# An antibody Fv against a Veillonella phage Gp13 family protein

Target, a phage Gp13 family protein from unclassified Veillonella: MQGTIIKRSGKANDKRLLGDLVELAKRLRTIDVIECMAMGADNATHGLLLSTACSAQWWIEYECIAGVESPIWAYGIGDEYHTGLGYCIWFLGSQRLQESKYCQRYFLEESKRIINEWQQQGSLWNCISKDNKASIRWLRWLGATFIEGVNLPEGFLLFTLPKKGSE

Starting Fv, with heavy (HC) and light (LC) chains each numbered sequentially: VH: EVQLVQSGGGLVQPGRSLRLSCTASGFTLKNALVSWVRQAPGKGLEWVGFIKTLLPVVTTEYAASVKGRFTISRDDSKSIAYLQMNSLKTEDTAVYYCTREEGPDDYWGQGTLVTVSS VL: DVVMTQSPLSLPVTPGEPASISCRSSQSLRDFRGVYFLDWYLQKPGQSPQLLIYLVTILYSGVPDRFSGSGSGTDFTLKISRVEAEDVGVYYCMQQTQGGQRTFGPGTKVDIK

Computed backbone of the complex, before any changes:
Amino acid sequence: MQGTIIKRSGKANDKRLLGDLVELAKRLRTIDVIECMAMGADNATHGLLLSTACSAQWWIEYECIAGVESPIWAYGIGDEYHTGLGYCIWFLGSQRLQESKYCQRYFLEESKRIINEWQQQGSLWNCISKDNKASIRWLRWLGATFIEGVNLPEGFLLFTLPKKGSE
Amino acid sequence: EVQLVQSGGGLVQPGRSLRLSCTASGFTLKNALVSWVRQAPGKGLEWVGFIKTLLPVVTTEYAASVKGRFTISRDDSKSIAYLQMNSLKTEDTAVYYCTREEGPDDYWGQGTLVTVSS
Amino acid sequence: DVVMTQSPLSLPVTPGEPASISCRSSQSLRDFRGVYFLDWYLQKPGQSPQLLIYLVTILYSGVPDRFSGSGSGTDFTLKISRVEAEDVGVYYCMQQTQGGQRTFGPGTKVDIK
């Protein structure tokens, strides 16, 4: 049976969503876990919780097969606007994105739509490991600019995406 | 060309109100972060506050020195940001700058002098 | 509340020589990822302020490479490798904390001897 994708908005202190984040953390892509820990998280679960806690808005998406919902990725946008950069954004995905061509295509289409909507509101940024080749290719495809030499952990880049729709 | 053009300053008595305007041309203020920064004569820069939008939420923040007396707003259809200054005090005498932050872009208005004196 | 200080408050310079300005914060400006939100502005005589450096080290568009920024934690430095006459003015550091508050340092006036 073909799965469908279901999306839920994040809410503070929602116990169901917290449980779903714990399940997502168990299956995060290895490079996402490494990045979270290099940036100060104790483990994958802590990294996801930090990301949601720093977000003005965040979401979690599920593959639903025969009524069973399995979290496949989460993403969000921070509420702080930083000089020179804009809003901080994040995406953290499960290994399922590496296993399913359908989920990969959905992610590419949906993430482009989300990023474009955010770009109507401001420029966007975050840090990324140089070793995260897949995510770097994805960000380049979206039009990101990468900067080295910022005070970051060794092996990290800062990326930015410009605001759209201001002209 | 991109410009922030300010207006609305002047001389005003303590306890009175004044509204400053900051008009964008060559770009829009829609959803932009607009800050106000002031500078008393012969003194340094002081952040006053900002307005920003991350839909659906519009957020304003203020420095403690002006909170409760000043209000920042924006009319996106006209590309104008406002600083409403109520209950003015002599220590509010300053040149007031508006600024728009847009990722790597940094735009400042020309400044508007507000003099609060009896 | 974050308190910002600068040293020196007045810096007379000779063209062609280096200059260095210190900025200190009352608490660490590091976010959980290790990014520091410390910026530098220049206000030339009779002008509006202009951004020089953001994120401690990144030069704003059009800023000459004789300017550089460094630092971490609570201690930050702006350097001018060879001062030019056009570099006169007041230099401000500025911090951004979580919650949107922004604080300028008191400024360092750079002037030609």

Nothing was measured in a lab: the structures were computed, and every effect was judged by how the modelled interface scored.

## CDR-L1 and CDR-L3

Variant 1 combined LC G34A, M94F and G99L, and predicted affinity fell. In CDR-L1, the new alanine rested against target P153, where glycine had grazed target N151, while neighboring LC R33 lost target M39. In CDR-L3, F94 gave up a faint contact with target T83, and L99 kept the backbone hydrogen bond to target E80. The added bulk seemed to buy little, though no single edit could be blamed.

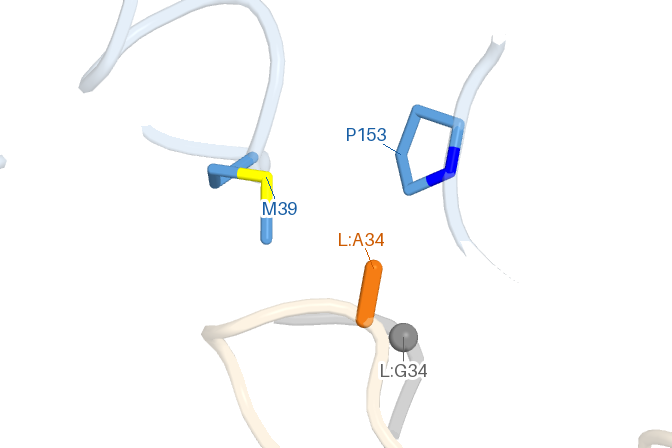
LC G34A near target M39 and P153, with the old side chain gray, the new one orange and target residues blue. Dashes in these pictures mark polar contacts in a single prediction; the discussion ignores those that don't recur across predictions.

With LC R33V, V35M and G100T, variant 2 was inferior by the score. LC R33 had lain against both M39 and W125 of the target, but the shorter valine reached only M39. Methionine at LC 35 kept target W125 and added L152, while threonine at LC 100 found no steady partner. Arginine can lay its long side chain along an aromatic ring, and losing that contact may have outweighed the methionine's gain.

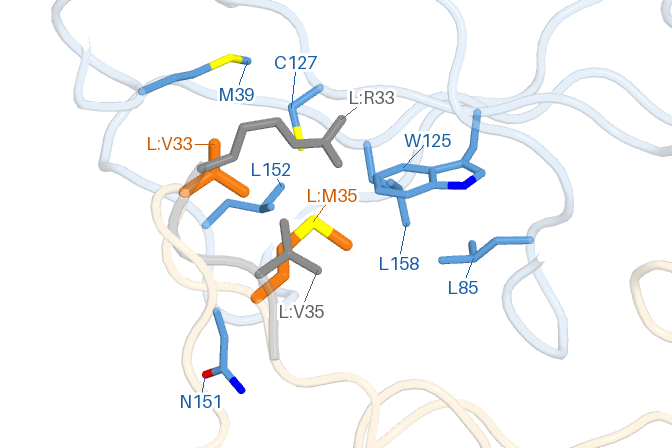
LC V35M and R33V among target M39, W125, L152 and their neighbors.

## CDR-H2, CDR-H3 and the neighboring LC loops

Variant 3 carried HC L54Y, L55Q and E101F, and predicted affinity dropped sharply. Both CDR-H2 leucines had made backbone hydrogen bonds to target Q57. HC L54 had also nestled against target I77 and Y87, and HC L55 had both touched and bonded to target Q121. Tyrosine kept I77 and added A56, but lost Q57 and Y87; glutamine held nothing steadily. In CDR-H3, phenylalanine gave up the glutamate's hydrogen bonds to target Y81 and T83. Since backbone bonds vanished too, the loops had probably shifted.

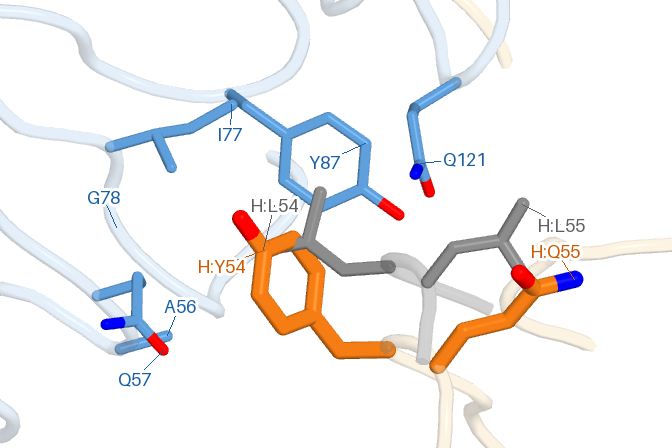
HC L54Y and L55Q beside target A56, Q57, I77, Y87 and Q121.

Predicted affinity also fell for variant 4, made of HC L33N, HC G103E and LC F32L. HC N33 still touched target Y81. HC G103 had hydrogen-bonded through its backbone to target Y81, G84 and S123; glutamate kept only the Y81 bond and leaned against S123. LC L32 merely brushed target C54, where phenylalanine had sat firmly. The cost could have come from any of the three sites.

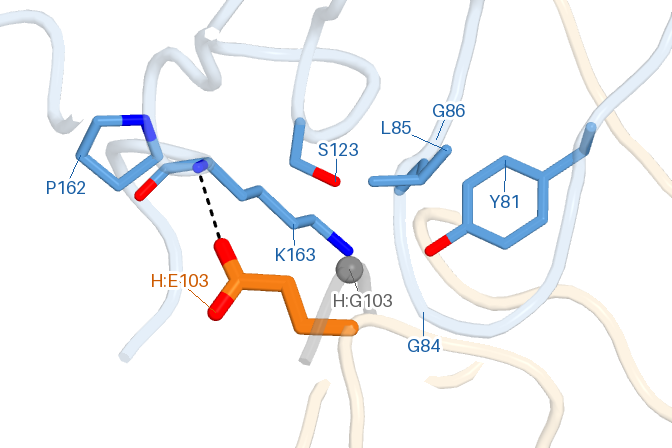
HC G103E amid target Y81, G84, S123 and K163.

Variant 5, with HC L55F, HC E101S and LC Q96H, was far inferior by the score. HC F55 lost the backbone bonds to target Q57 and Q121, and HC S101 lost those glutamate had made to target Y81 and T83. LC H96 stayed against target H82 and T83 but traded glutamine's hydrogen bonds with T83 for bonding to H82. This large loss shared edits at HC 55 and 101 with variant 3, suggesting that at least one of those original residues mattered greatly.

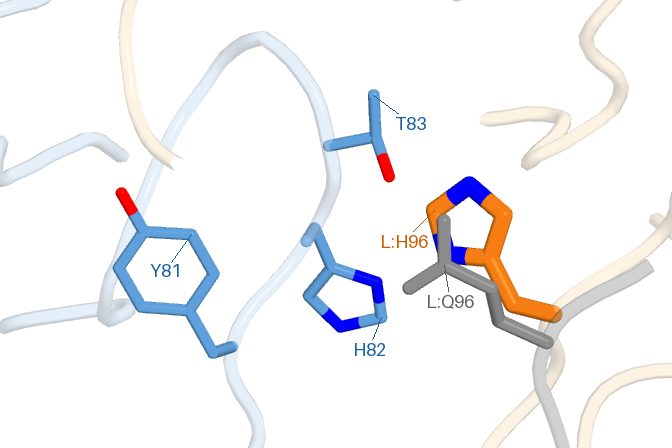
LC Q96H next to target Y81, H82 and T83.

## Around target D79, E80 and Y81

Variant 6 paired LC D31H with F32R, and predicted affinity rose. The aspartate had made no steady contact, whereas histidine hydrogen-bonded to target E80 and lay against target W125. That chemistry suited the site: an acid near E80 risks repulsion, while an imidazole can both donate a hydrogen bond and meet an aromatic face. LC R32 lost the phenylalanine's contact with target C54 and only skimmed M39 and L50. Histidine was thus the likelier source of the gain, although it was not tested alone. This variant became the parent.

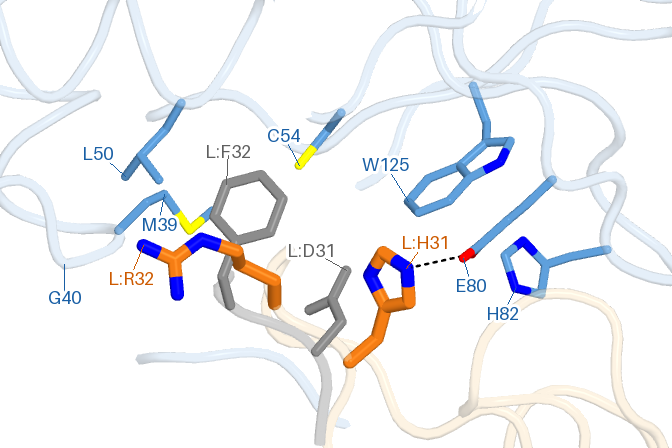
LC F32R and D31H with target M39, L50, C54, E80 and W125.

HC F27K and K52Y made up variant 7, for which predicted affinity fell steeply. HC K27 moved into closer contact with target E167. HC Y52 retained contact with target Y81, Y87 and the D79 backbone, and added E80, but it could not replace the lysine's salt bridge to D79. Elsewhere, HC N31 lost its bond to target K163, and LC H31 slipped off target W125. Removing a positive charge beside an acidic loop was a plausible cause, as was disturbing CDR-H1 by replacing its phenylalanine.

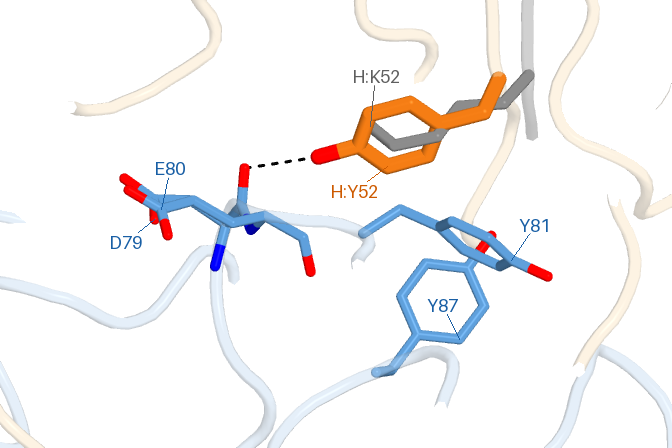
HC K52Y facing target D79, E80, Y81 and Y87.

Variant 8 introduced HC N31W and L33W and proved inferior by the score. HC W31 touched target Q121 but gave up the backbone bond to K163. HC W33 kept target Y81, reached E80 and hydrogen-bonded to Y87. Meanwhile, HC K52 lost both its salt bridge with target D79 and its contact with Y81, so the bulky ring may have crowded the lysine out.

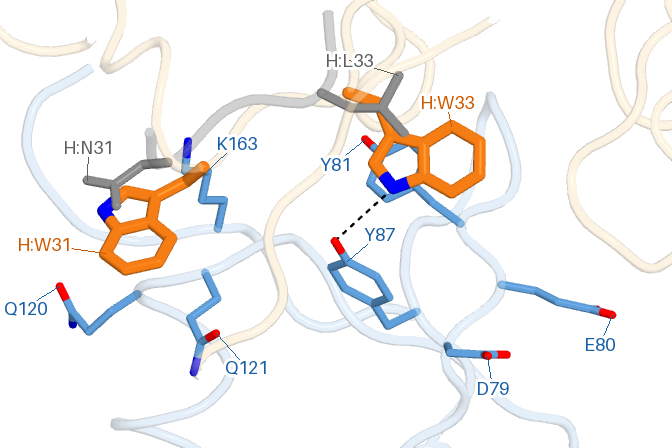
HC N31W and L33W near target D79, E80, Y81, Y87, Q121 and K163.

## Along target H82 to L85

In variant 9, HC G103L and LC R102Y left predicted affinity about the same. The leucine settled against target G84, at the expense of the backbone bond to Y81. LC Y102 bonded to target T83 in place of the Y81 backbone, and the CDR-L3 backbone formed new bonds to target Y81 and H82. Gains and losses apparently balanced, and glycine was not indispensable at HC 103.

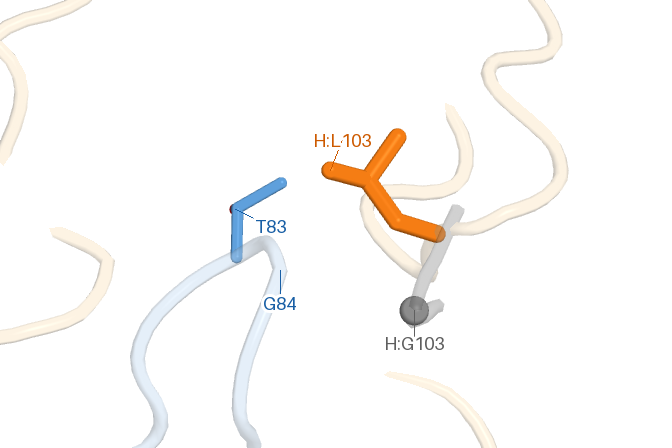
HC G103L beside target T83 and G84.

Variant 10, with LC Y54R and G99L, was level with the parent by the score. Arginine at this framework position kept target G84 and added T83, while LC L99 lost the backbone bond to target E80. HC K52 again lost its salt bridge to target D79, this time with no evident penalty, so that bridge alone was unlikely to explain variants 7 and 8.

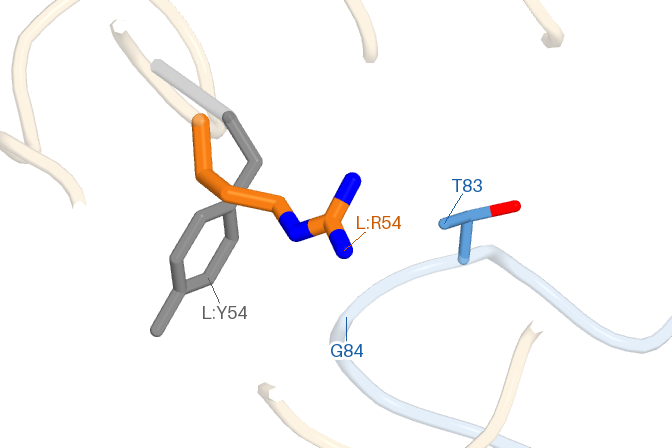
LC Y54R alongside target T83 and G84.

Predicted affinity hardly moved in variant 11, which combined HC F27L with LC F37V and G99I. LC F37 had spanned target H82, L85 and W125; valine reached only H82. LC I99 exchanged the backbone bond to target E80 for close contact with it, and HC L27 made no steady contact. HC N31 and E102 lost their bonds to target K163, with E102 turning to target S123. The contacts did not explain why shrinking LC 37 was tolerated.

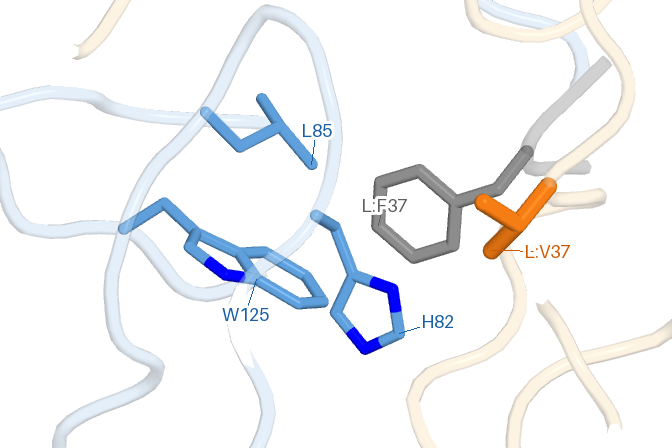
LC F37V with target H82, L85 and W125.

Variant 12 carried HC G26R and LC F37H, and predicted affinity declined. The arginine found no partner, where glycine had grazed target E167. LC H37 stayed against target H82 and W125 and gained a hydrogen bond to H82, but lost L85. The L85 contact and the bonds to target K163 disappeared in both this variant and variant 11, so those losses were poor explanations. A polar ring in a partly hydrophobic site, or lost flexibility at HC 26, may have mattered more.

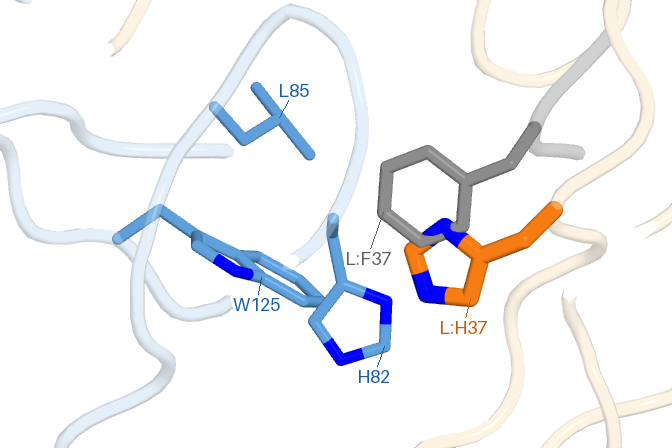
LC F37H among target H82, L85 and W125.

## The target's I147 to L152 loop

With LC I58K, G100N and Q101I, variant 13 was superior by the score. In CDR-L2, lysine preserved the isoleucine's contacts with target I147 and V150 and added a hydrogen bond to the E148 backbone, as a hydrocarbon stem with a polar tip can. In CDR-L3, where glycine had made no steady contact, asparagine hydrogen-bonded to the D79 side chain and the D79 and Y81 backbones of the target. LC 101 had no steady partner before or after. LC R30 also gained a bond to target N151, although HC E61 came close to the like-charged target D79. The new hydrogen bonds probably accounted for the gain, and this variant became the parent.

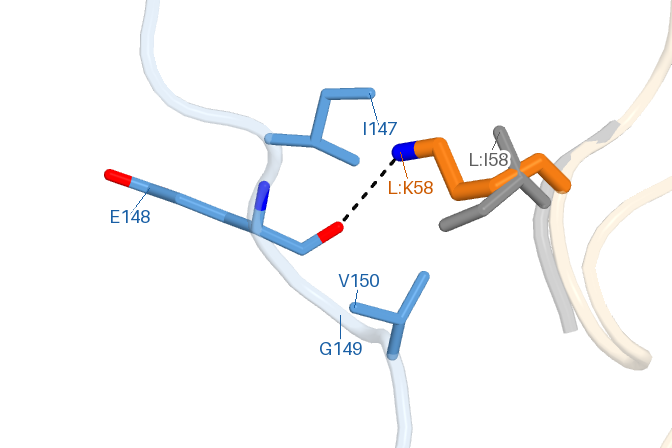
LC I58K against target I147, E148, G149 and V150.

Variant 14 combined HC N31G with LC V35P and K58I, and predicted affinity was essentially unchanged. HC G31 lost the backbone bond to target K163. Proline fitted against target W125, L152 and L158, which valine had only brushed in this parent. The restored isoleucine kept target I147 and V150 without the E148 bond. Either proline offset the losses, or lysine had contributed little and LC N100 had supplied more of the earlier gain. The parent was retained.

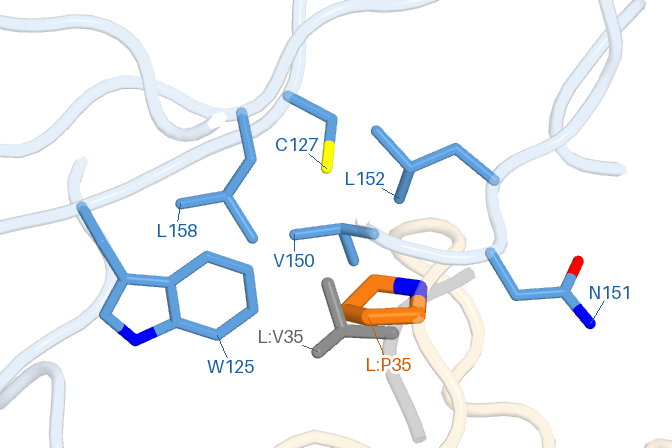
LC V35P near target W125, L152 and L158.

## What this target wanted from a binder

The best design was variant 13, carrying LC D31H, F32R, I58K, G100N and Q101I. It was far superior to the start by the score, and its interface was predicted with confidence.

Its sequence: VH: EVQLVQSGGGLVQPGRSLRLSCTASGFTLKNALVSWVRQAPGKGLEWVGFIKTLLPVVTTEYAASVKGRFTISRDDSKSIAYLQMNSLKTEDTAVYYCTREEGPDDYWGQGTLVTVSS VL: DVVMTQSPLSLPVTPGEPASISCRSSQSLRHRRGVYFLDWYLQKPGQSPQLLIYLVTKLYSGVPDRFSGSGSGTDFTLKISRVEAEDVGVYYCMQQTQGNIRTFGPGTKVDIK

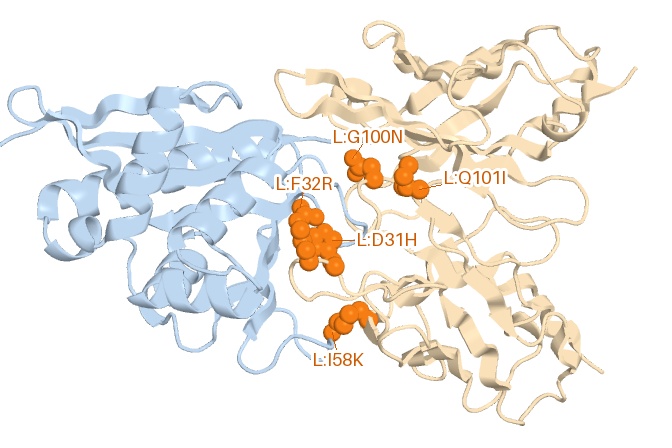
The whole final complex, with the target pale blue, the binder pale orange and side chains that differ from the start as orange spheres.

The predictions favored hydrogen-bonding side chains along the target's D79 to T83 loop: histidine at LC 31 for E80 and nearby W125, asparagine at LC 100 for D79 and Y81, glutamine at LC 96 for H82 and T83, and lysine at HC 52 for D79. They also favored keeping leucines at HC 54 and 55 against target Q57, I77, Y87 and Q121, and glutamate at HC 101, although that residue had no clear contact in the final model.

Around this core, the models supported arginine at LC 33 against target W125, a nonpolar residue at LC 37, and lysine or isoleucine at LC 58 against target I147 and V150. LC 54, 99 and 102 and HC 103 each accepted a replacement in at least one combination.

The changes to avoid were large aromatics at HC 33, 52, 54 and 55, and above all replacing HC L55 and E101 together. Every variant bundled several edits, so these preferences remained inferences about predicted binding.